# Substitutions in a minibinder against a phage portal protein

A phenylalanine lies at the end of a short helix, between a leucine-rich surface and an asparagine-rich loop. It marks the site studied here on the target, a phage portal protein from an Oscillospiraceae bacterium.

Target sequence: MKLGITEVKLFYSNWAVRELTELCGGLQNIGRLFNNENGESLDTTTVYMNVIKLVRILANANIIKENSEIALGMREGEKKELIDEETMSNILDMSKASDYLLECLDVMGLASKFEVPDGVKLESADIDLEEIEAEKNP

Starting binder: GRLKLIYRRYELESEDPMAFFSGNRTLLEEKIFVADELDELEREAREILSKYGIDILYRFAFGGDAVQAYAFKGKEAYLFILKKD

Folding the sequences together gives this model.
């Protein structure tokens, strides 16, 4: 993911899961960051700030992963500092906010891809309430 | 128990999916399906997705009571709300 002129990797670690759990009041509520349960929009400022928070968590999870690898001798280089919310707010190009959001969702396994042969049938469903329920109750 | 699938299609003010989340959208179509089995509702959703040539959905959980799925193509967005009736 490019964050302005900087390229940053995202990672969905257990650390990221804990941070998102605190942000949302439980992972089962992550959708409330961007929409309400009736499908109605939130105010624009809230939505953009939640994109920033989500990107920060996943980017910092990757920094933590790489720093841990350096400490274990598995990766060369120097450890990096984590990115705080103010810094992330200042470096993100918000004209790309949708690209950031959709990439974060993909990294978190919230994007379902499917192939539809000519015709209407699929081998797997694209709406999976049971999968989301299973993630809620680990 | 019985399940409900609410489908909505929107025209967006721009091709940017943030138009959907920011409320810069106009409702074009709504359908409501009720069924005893998830498979029936998934077939309805799949037929709609195939009609519009959509191959990627994004999903969110809402407090364990519902799931929302979104798709985007051109200046249109597609919302599915799946919940227990």
């Amino acid at each position: 993911m490019k964050l302005g002129i900087t390229e940053v990797k995202l990672f969905y670690s257990n650390w990221a899961v804990r941070e998102l759990t605190e942000l949302c009041g439980g992972l089962q509520n992550i959708g409330r960051l961007f929409n309400n349960e009736n499908g109605e929009s939130l105010d624009t400022t809230t939505v953009y700030m939640n994109v920033i928070k989500l990107v920060r968590i996943l980017a910092n999870a990757n920094i933590i992963k790489e720093n841990s690898e350096i400490a274990l001798g598995m990766r060369e280089g120097e450890k990096k500092e984590l990115i705080d919310e103010e810094t992330m707010s200042n470096i993100l190009d918000m004209s790309k906010a949708s690209d950031y959001l959709l990439e974060c969702l993909d990294v978190m396994g919230l994007a379902s891809k499917f192939e539809v042969p000519d015709g209407v049938k699929l081998e797997s469903a694209d709406i999976d309430l049971e999968e989301i329920e299973a993630e809620k109750n680990p | 128990g019985r399940l409900k699938l609410i489908y909505r299609r929107y025209e967006l003010e721009s091709e940017d999916p943030m138009a959907f989340f920011s409320g810069n959208r106009t409702l074009l179509e709504e359908k409501i399906f009720v069924a005893d089995e998830l498979d029936e509702l998934e077939r309805e959703a799949r037929e709609i997705l195939s009609k519009y040539g959509i191959d990627i959905l994004y999903r969110f959980a809402f407090g364990g009571d519902a799931v929302q799925a979104y798709a985007f193509k051109g200046k249109e967005a597609y919302l599915f709300i799946l919940k227990k009736d």

That residue is the target's Phe34. The binder covers it with its first helix and third strand, and the strand also pairs with the target's backbone. Nothing here is measured: all structures and effects on binding come from computation. Each step alters the binder and is compared with the running best, initially the starting design.

## Proline in place of Ala61, serine in place of Leu79

What happens when third-strand Ala61, which touches target Gln28 and bonds to Gly31's backbone, changes along with fifth-strand Leu79, which rests on target Gly39?

Predicted affinity increases, and both substitutions are kept. The pose shifts, and Pro61 retains alanine's contacts while adding target Ile30 and Leu110. Ser79 has no steady partner. Proline's ring may fill a nonpolar gap, though its contribution is not isolated.

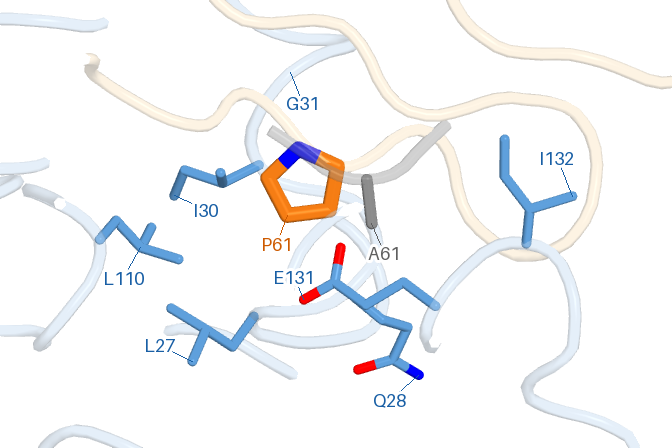
Proline in place of Ala61 near target Gln28, Ile30, Gly31 and Leu110, with the old side chain gray, the new one orange and target residues blue. In every panel, a dashed line is a polar contact in that particular model; only those that persist from model to model count as bonds in the text.

## Arginine in place of Tyr58, serine in place of Ala69

Third-strand Tyr58 lies against target Leu102, Leu105 and Ala111, while Ala69 has no lasting contact. How do arginine and serine compare?

They are expected to hurt badly and are dropped. Arg58 keeps those neighbors and forms a salt bridge with target Asp106; Ser69 gains nothing. The bridge may be poor compensation for losing an aromatic ring against leucines.

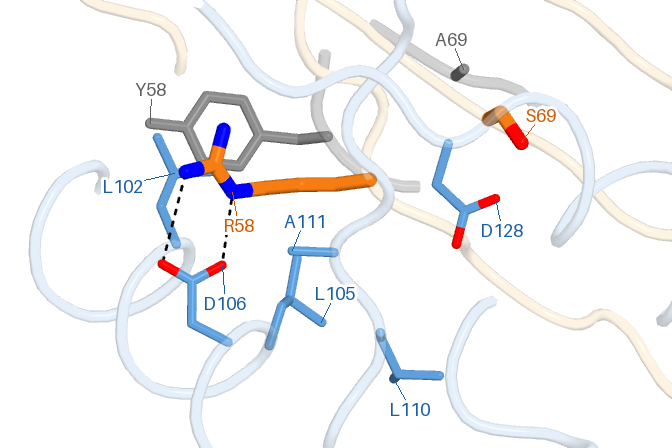
Arginine in place of Tyr58 and serine in place of Ala69, with target Leu102, Leu105, Asp106 and Ala111.

## Valine in place of Leu38, isoleucine in place of Val67

Does reshaping the binder's Leu38, in its second helix, and Val67, in its fourth strand, matter when neither steadily touches the target?

Predicted affinity is essentially unchanged, so the running best stands. Val38 meets target Leu129, and Ile67 grazes Asp128 and Leu129. These contacts seem peripheral.

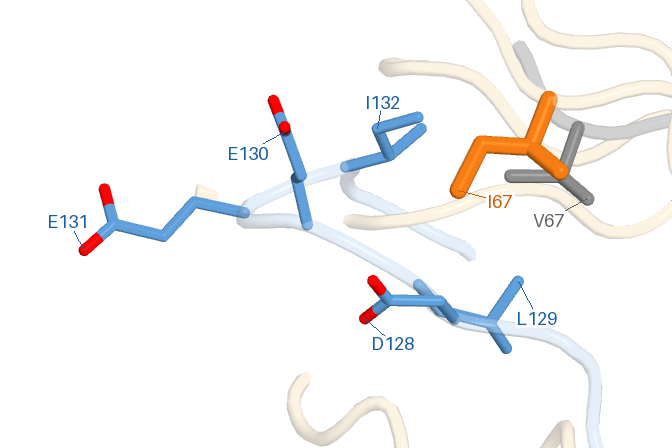
Isoleucine in place of Val67 beside target Asp128 through Ile132.

## Serine in place of Phe20, serine in place of Ile81

First-helix Phe20 only brushes target Asn35 and Ser41, and fifth-strand Ile81 skims target Glu37 through Gly39. What does serine do at both?

Predicted affinity decreases sharply, and the pair is discarded. Ser20's backbone bonds to target Ser41, Ser81 makes no steady contact, and the pose shifts. The larger hydrophobic residues may support the binder's own fold.

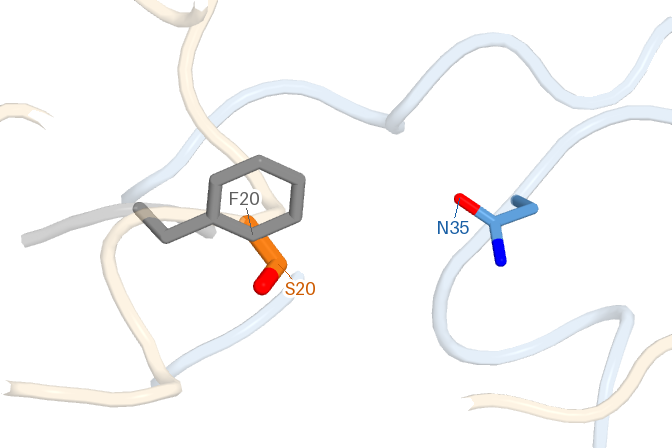
Serine in place of Phe20 near target Asn35.

## Leucine in place of Ser22, histidine in place of Phe62

First-helix Ser22 grazes target Ser41, Thr44 and Tyr48. Third-strand Phe62 bonds to target Gln28's backbone and covers Gly31, Arg32 and Asn35 through Glu37. What do leucine and histidine bring?

Together they are expected to help, and they join the running best. Leu22 nestles against target Thr44, Val47 and Tyr48, while His62 hydrogen-bonds to the backbone of Gly31, Asn35 and Asn36. Added nonpolar burial, new polar bonds or both could be responsible.

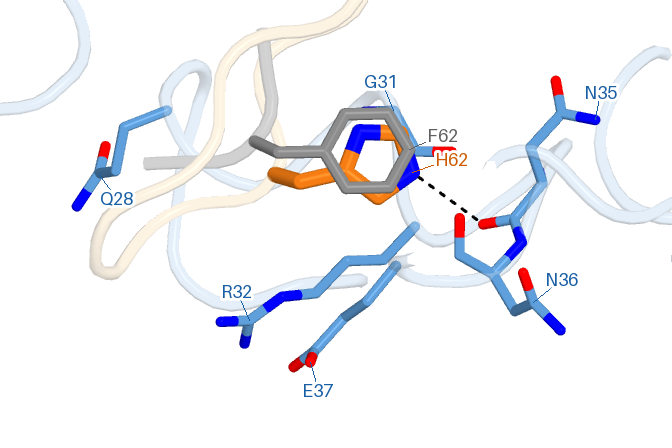
Histidine in place of Phe62 among target Gly31, Arg32, Asn35 and Asn36.

## Threonine in place of Phe60, histidine in place of Gln68

Third-strand Phe60 contacts target Gly31, Phe34, Leu101 and Leu105, and fourth-strand Gln68 bonds to the backbone of target Asn36 and Glu37. What follows from replacing both?

Predicted affinity hardly moves, and neither is adopted. Thr60 touches target Ile30, Gly31 and Leu105, and His68 keeps the Glu37 bond. Position 60 apparently does not require a ring.

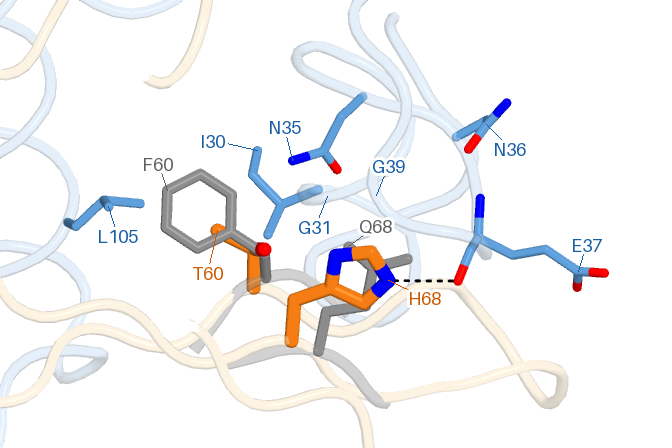
Threonine in place of Phe60 and histidine in place of Gln68, with target Ile30, Gly31, Glu37 and Leu105.

## Asparagine in place of Leu22, valine in place of Ile56

How does the binder respond to an amide at Leu22, which touches target Thr44, Val47 and Tyr48, and a shorter side chain at Ile56, which meets target Lys113?

The pair is expected neither to help nor to hurt and is set aside. Asn22 keeps Thr44 and hydrogen-bonds to Tyr48, perhaps offsetting lost packing. Val56 still reaches Lys113.

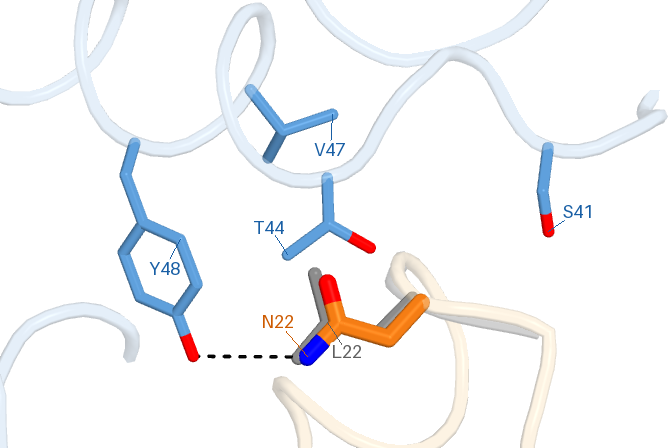
Asparagine in place of Leu22 near target Thr44, Val47 and Tyr48.

## Isoleucine in place of Leu22, tyrosine in place of His62

Leu22 again starts against target Thr44, Val47 and Tyr48, and His62 bonds to the backbone of target Gly31, Asn35 and Asn36. What changes with an isomer and a larger ring?

Predicted affinity stays level, leaving the running best intact. Ile22 retains Thr44 and Tyr48, and Tyr62 makes the same bonds while extending to Glu37. Each seems to fill its predecessor's role.

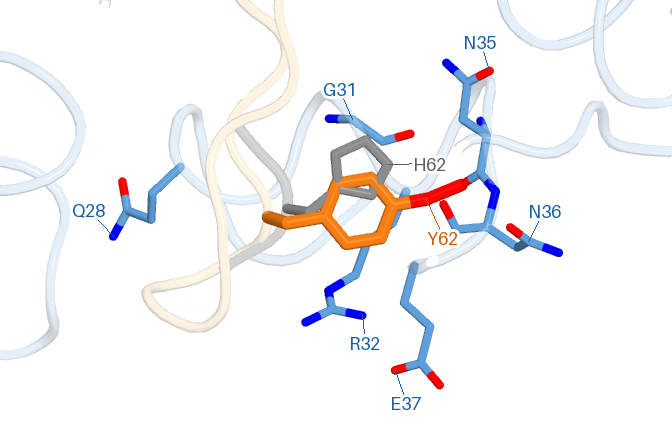
Tyrosine in place of His62 beside target Gly31 and Asn35 through Glu37.

## Isoleucine in place of Arg59, leucine in place of Phe60

Arg59 bonds to the backbone of target Gly109 and Leu110 and forms salt bridges with Glu131 and Glu135. Phe60 touches target Gly31, Phe34, Leu101 and Leu105. How do aliphatic replacements fare?

Predicted affinity increases, and both carry forward. Ile59 loses the salt bridges but keeps the Leu110 backbone bond and lies against Ser112 and Ile132. Leu60 retains Gly31 and Leu105. Isoleucine's preference for strands may contribute, but the contacts alone do not explain the gain.

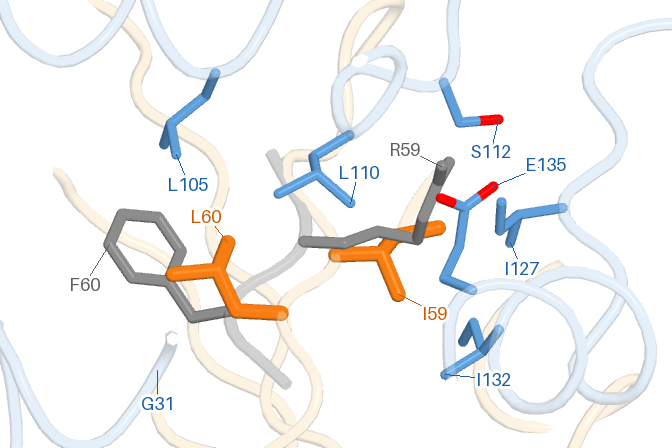
Isoleucine in place of Arg59 and leucine in place of Phe60, with target Gly31, Leu105, Leu110, Ser112 and Ile132.

## Lysine in place of Ser50, leucine in place of Ile54

What comes of changing second-helix Ser50, which has no steady partner, and loop residue Ile54, which brushes target Phe114?

No real change in affinity is predicted, and neither is kept. Lys50 finds no partner and Leu54 is just as marginal, which probably explains the indifference.

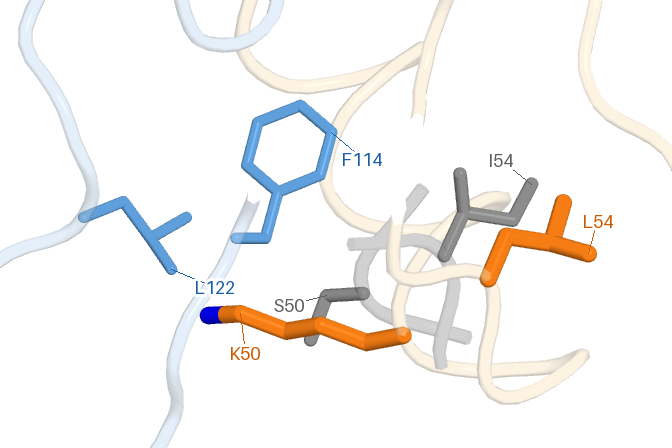
Lysine in place of Ser50 and leucine in place of Ile54, with target Phe114 and Leu122.

## Tryptophan in place of Asp55, arginine in place of Phe72

Loop residue Asp55 pairs its backbone with target Phe114, and fourth-strand Phe72 leans on target Leu102. What do tryptophan and arginine do there?

The substitutions are expected to hurt greatly and are rejected. Trp55 touches Phe114, Val116 and Leu122 but loses the backbone bond, and Arg72 has no steady contact. Either loss could outweigh the new packing.

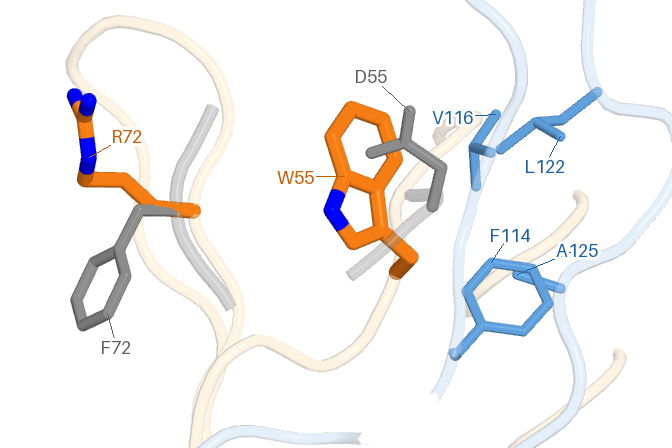
Tryptophan in place of Asp55 and arginine in place of Phe72, with the old binder overlaid on the new pose near target Phe114, Val116 and Leu122.

## Threonine in place of Arg25, aspartate in place of Leu60

Second-strand Arg25 bonds to target Gly39's backbone, and Leu60 sits against target Gly31 and Leu105. What is the effect of a short alcohol and an acid?

Predicted affinity decreases steeply, so the running best remains. The binder adopts a different pose, with Thr25 out of steady contact and Asp60 against Leu110. Burying a carboxylate at the original position is probably costly, though the lost arginine bond may also matter.

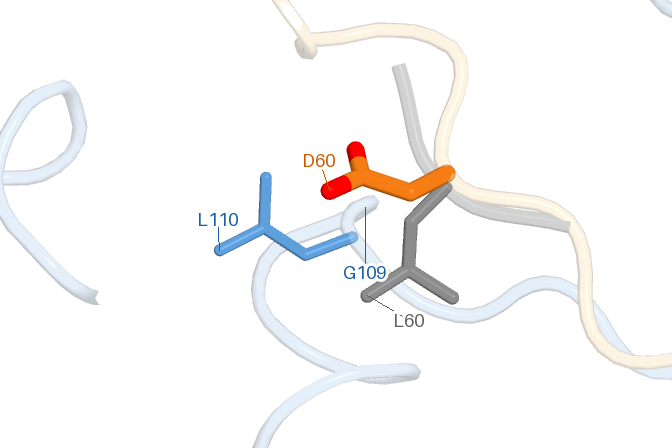
Aspartate in place of Leu60, with the old binder overlaid on the new pose near target Gly109 and Leu110.

## Arginine in place of Glu42, glutamate in place of Arg46

In the binder's second helix, Glu42 bonds to target Glu130's backbone despite their like charges, and Arg46 has no steady partner. What does swapping the charges do?

It leaves predicted affinity about the same and is not retained. Arg42 touches target Leu129, and Glu46 grazes Leu122 and Ala125. Charge seems to count for little at this edge.

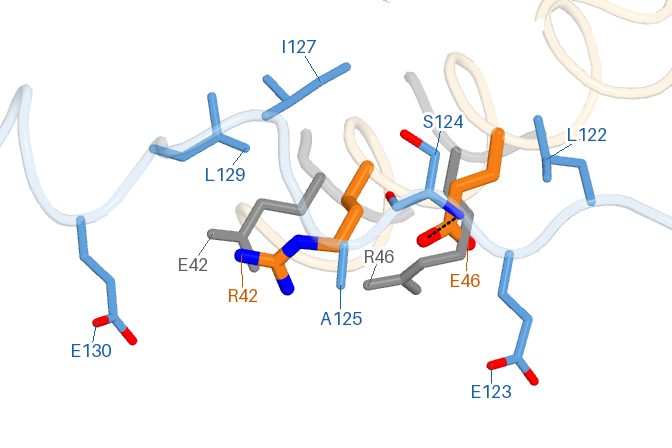
Arginine in place of Glu42 and glutamate in place of Arg46, with target Leu122, Ala125, Leu129 and Glu130.

## Isoleucine in place of Leu38, phenylalanine in place of His62

Binder Leu38 now skims target Glu130, and His62 bonds to the backbone of target Asn35 and Asn36. What if the first becomes isoleucine and the second reverts?

Predicted affinity holds steady, and the running best is unchanged. Ile38 has no lasting contact, while Phe62 trades those bonds for broader packing reaching Glu37. Histidine's side-chain bonds therefore look dispensable.

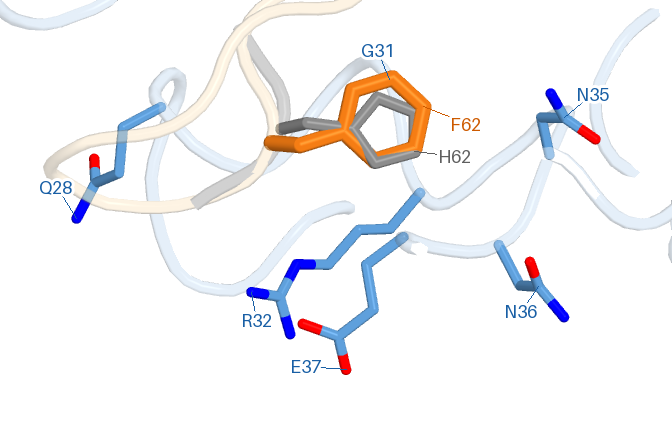
Phenylalanine in place of His62 beside target Gly31, Arg32 and Asn35 through Glu37.

## Valine in place of Phe21, phenylalanine in place of Leu49

First-helix Phe21 rests on target Phe34 and Leu101, and second-helix Leu49 on target Phe114. How does removing one ring and adding another play out?

A large decrease in affinity is predicted, and the pair is dropped. Val21 loses both partners, making only a backbone bond to Ser41, while Phe49 keeps Phe114 and adds Leu122. Uncovering the hydrophobic patch at Phe34 is the likelier cause.

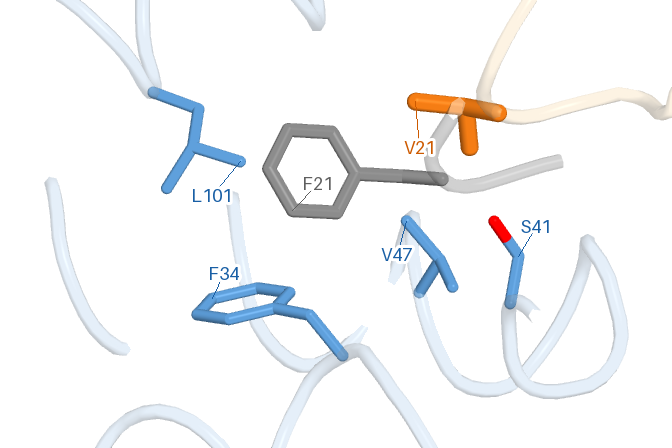
Valine in place of Phe21 near target Phe34, Ser41, Val47 and Leu101.

## Isoleucine in place of Leu22, asparagine in place of Gly53

With Leu22 now against target Thr44 and Val47, and loop residue Gly53 lacking a steady partner, what do these replacements change?

Their expected effect on affinity is negligible, and neither is adopted. Ile22 touches the same residues and Asn53 gains none, so the interface looks much as before.

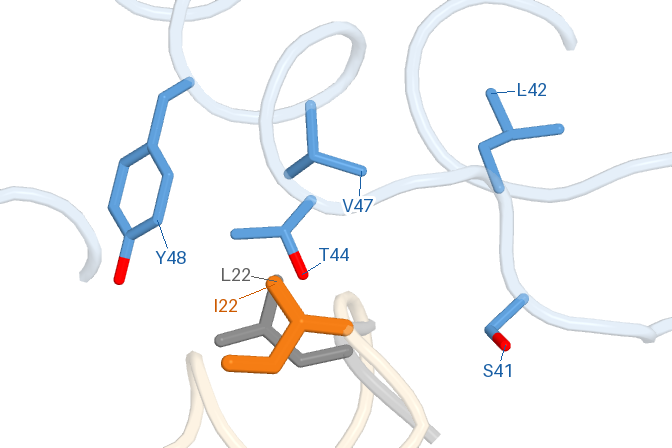
Isoleucine in place of Leu22 near target Thr44, Val47 and Tyr48.

## Leucine in place of Tyr58, threonine in place of Gln68

Tyr58 covers target Leu102, Leu105 and Ala111, while Gln68 hydrogen-bonds to target Asn35 and the backbone of Asn36 and Glu37. How do smaller side chains perform?

They are expected to hurt substantially and are discarded. The pose shifts, Thr68 loses glutamine's bonds, and Leu58 no longer reaches Leu102. Neither do binder Pro17 and Phe72. Both replacements may simply be too short.

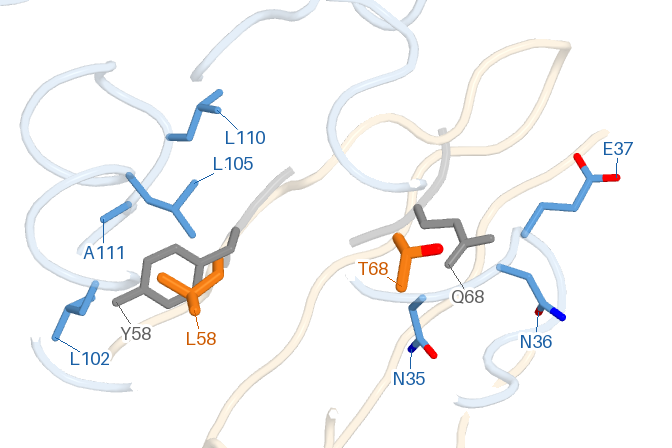
Leucine in place of Tyr58 and threonine in place of Gln68, with target Asn35 through Glu37, Leu102, Leu105 and Ala111.

## Valine in place of Ile56, proline in place of Val67

Ile56 touches target Lys113, and Val67 now meets target Ile132. What results from valine and proline at these strand positions?

Predicted affinity decreases, and the running best stays. Val56 keeps Lys113, but Pro67 loses Ile132. Since Val56 was tolerated in an earlier pairing, suspicion falls on proline, which lacks the backbone NH that strands use for pairing.

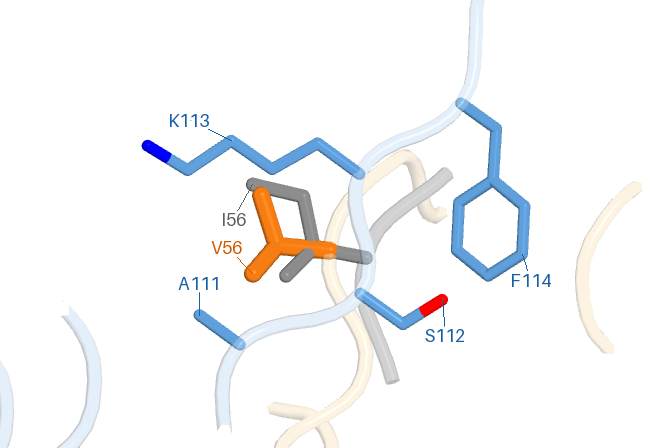
Valine in place of Ile56 beside target Ala111 through Phe114.

## Lysine in place of Met18, glutamate in place of Leu60

First-helix Met18 lies against target Tyr48, Ala97 and Ser98, and Leu60 against target Gly31 and Leu105. What happens when both become charged?

Predicted affinity decreases drastically, and the substitutions are rejected. The complex cannot be modelled with confidence, so the new contacts are unknown. Placing charges on largely nonpolar surfaces is a plausible cause.

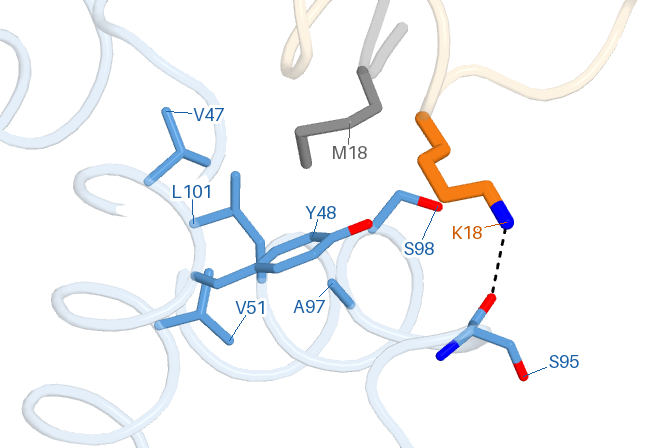
Lysine in place of Met18 near target Tyr48, Ala97, Ser98 and Leu101.

## What does this target want from a binder?

The best design overall carries Leu22, Ile59, Leu60, Pro61, His62 and Ser79. Its predicted affinity is far above the starting design's, and its interface is modelled with confidence.

Final binder: GRLKLIYRRYELESEDPMAFFLGNRTLLEEKIFVADELDELEREAREILSKYGIDILYILPHGGDAVQAYAFKGKEAYSFILKKD

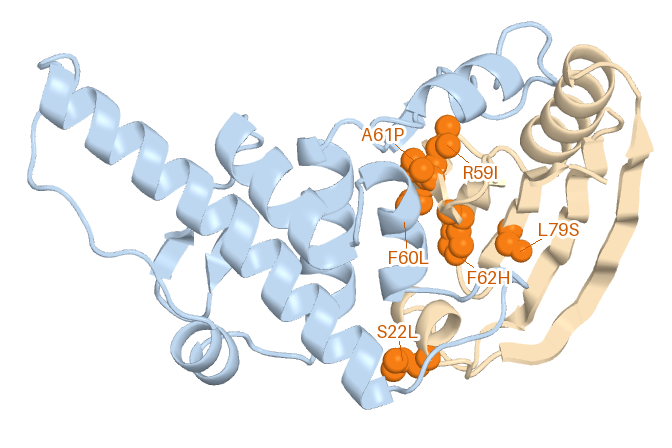
The final complex, with the target pale blue, the binder pale orange and side chains that differ from the start as orange spheres.

Because substitutions came in pairs, individual roles remain inferences. The predictions favor hydrophobic cover for the target's helices: binder Met18 against Tyr48 and Ala97, Phe21 on Phe34 and Leu101, and Tyr58 and Phe72 around Leu102. Position 60 needs an uncharged side chain near target Gly31 and Leu105, with leucine in the best design.

They also favor preserving the backbone bonds from binder positions 55, 57 and 59 to target Phe114, Ser112 and Leu110, and from 61 through 63 to target Gly31 and Gln28. Isoleucine suits position 59 and proline suits 61. Position 62 accepts histidine, tyrosine or phenylalanine, and 68 appears to need a polar side chain long enough to reach the target's asparagine-rich loop. Position 22 tolerates leucine, isoleucine or asparagine, while 38, 42, 46, 50, 53 and 54 seem permissive.

The predictions argue against charges at binder positions 18, 58, 60 and 72, smaller residues at 21 and 58, proline at 67, and serine at both 20 and 81, whose hydrophobic side chains may matter despite scarcely reaching the target.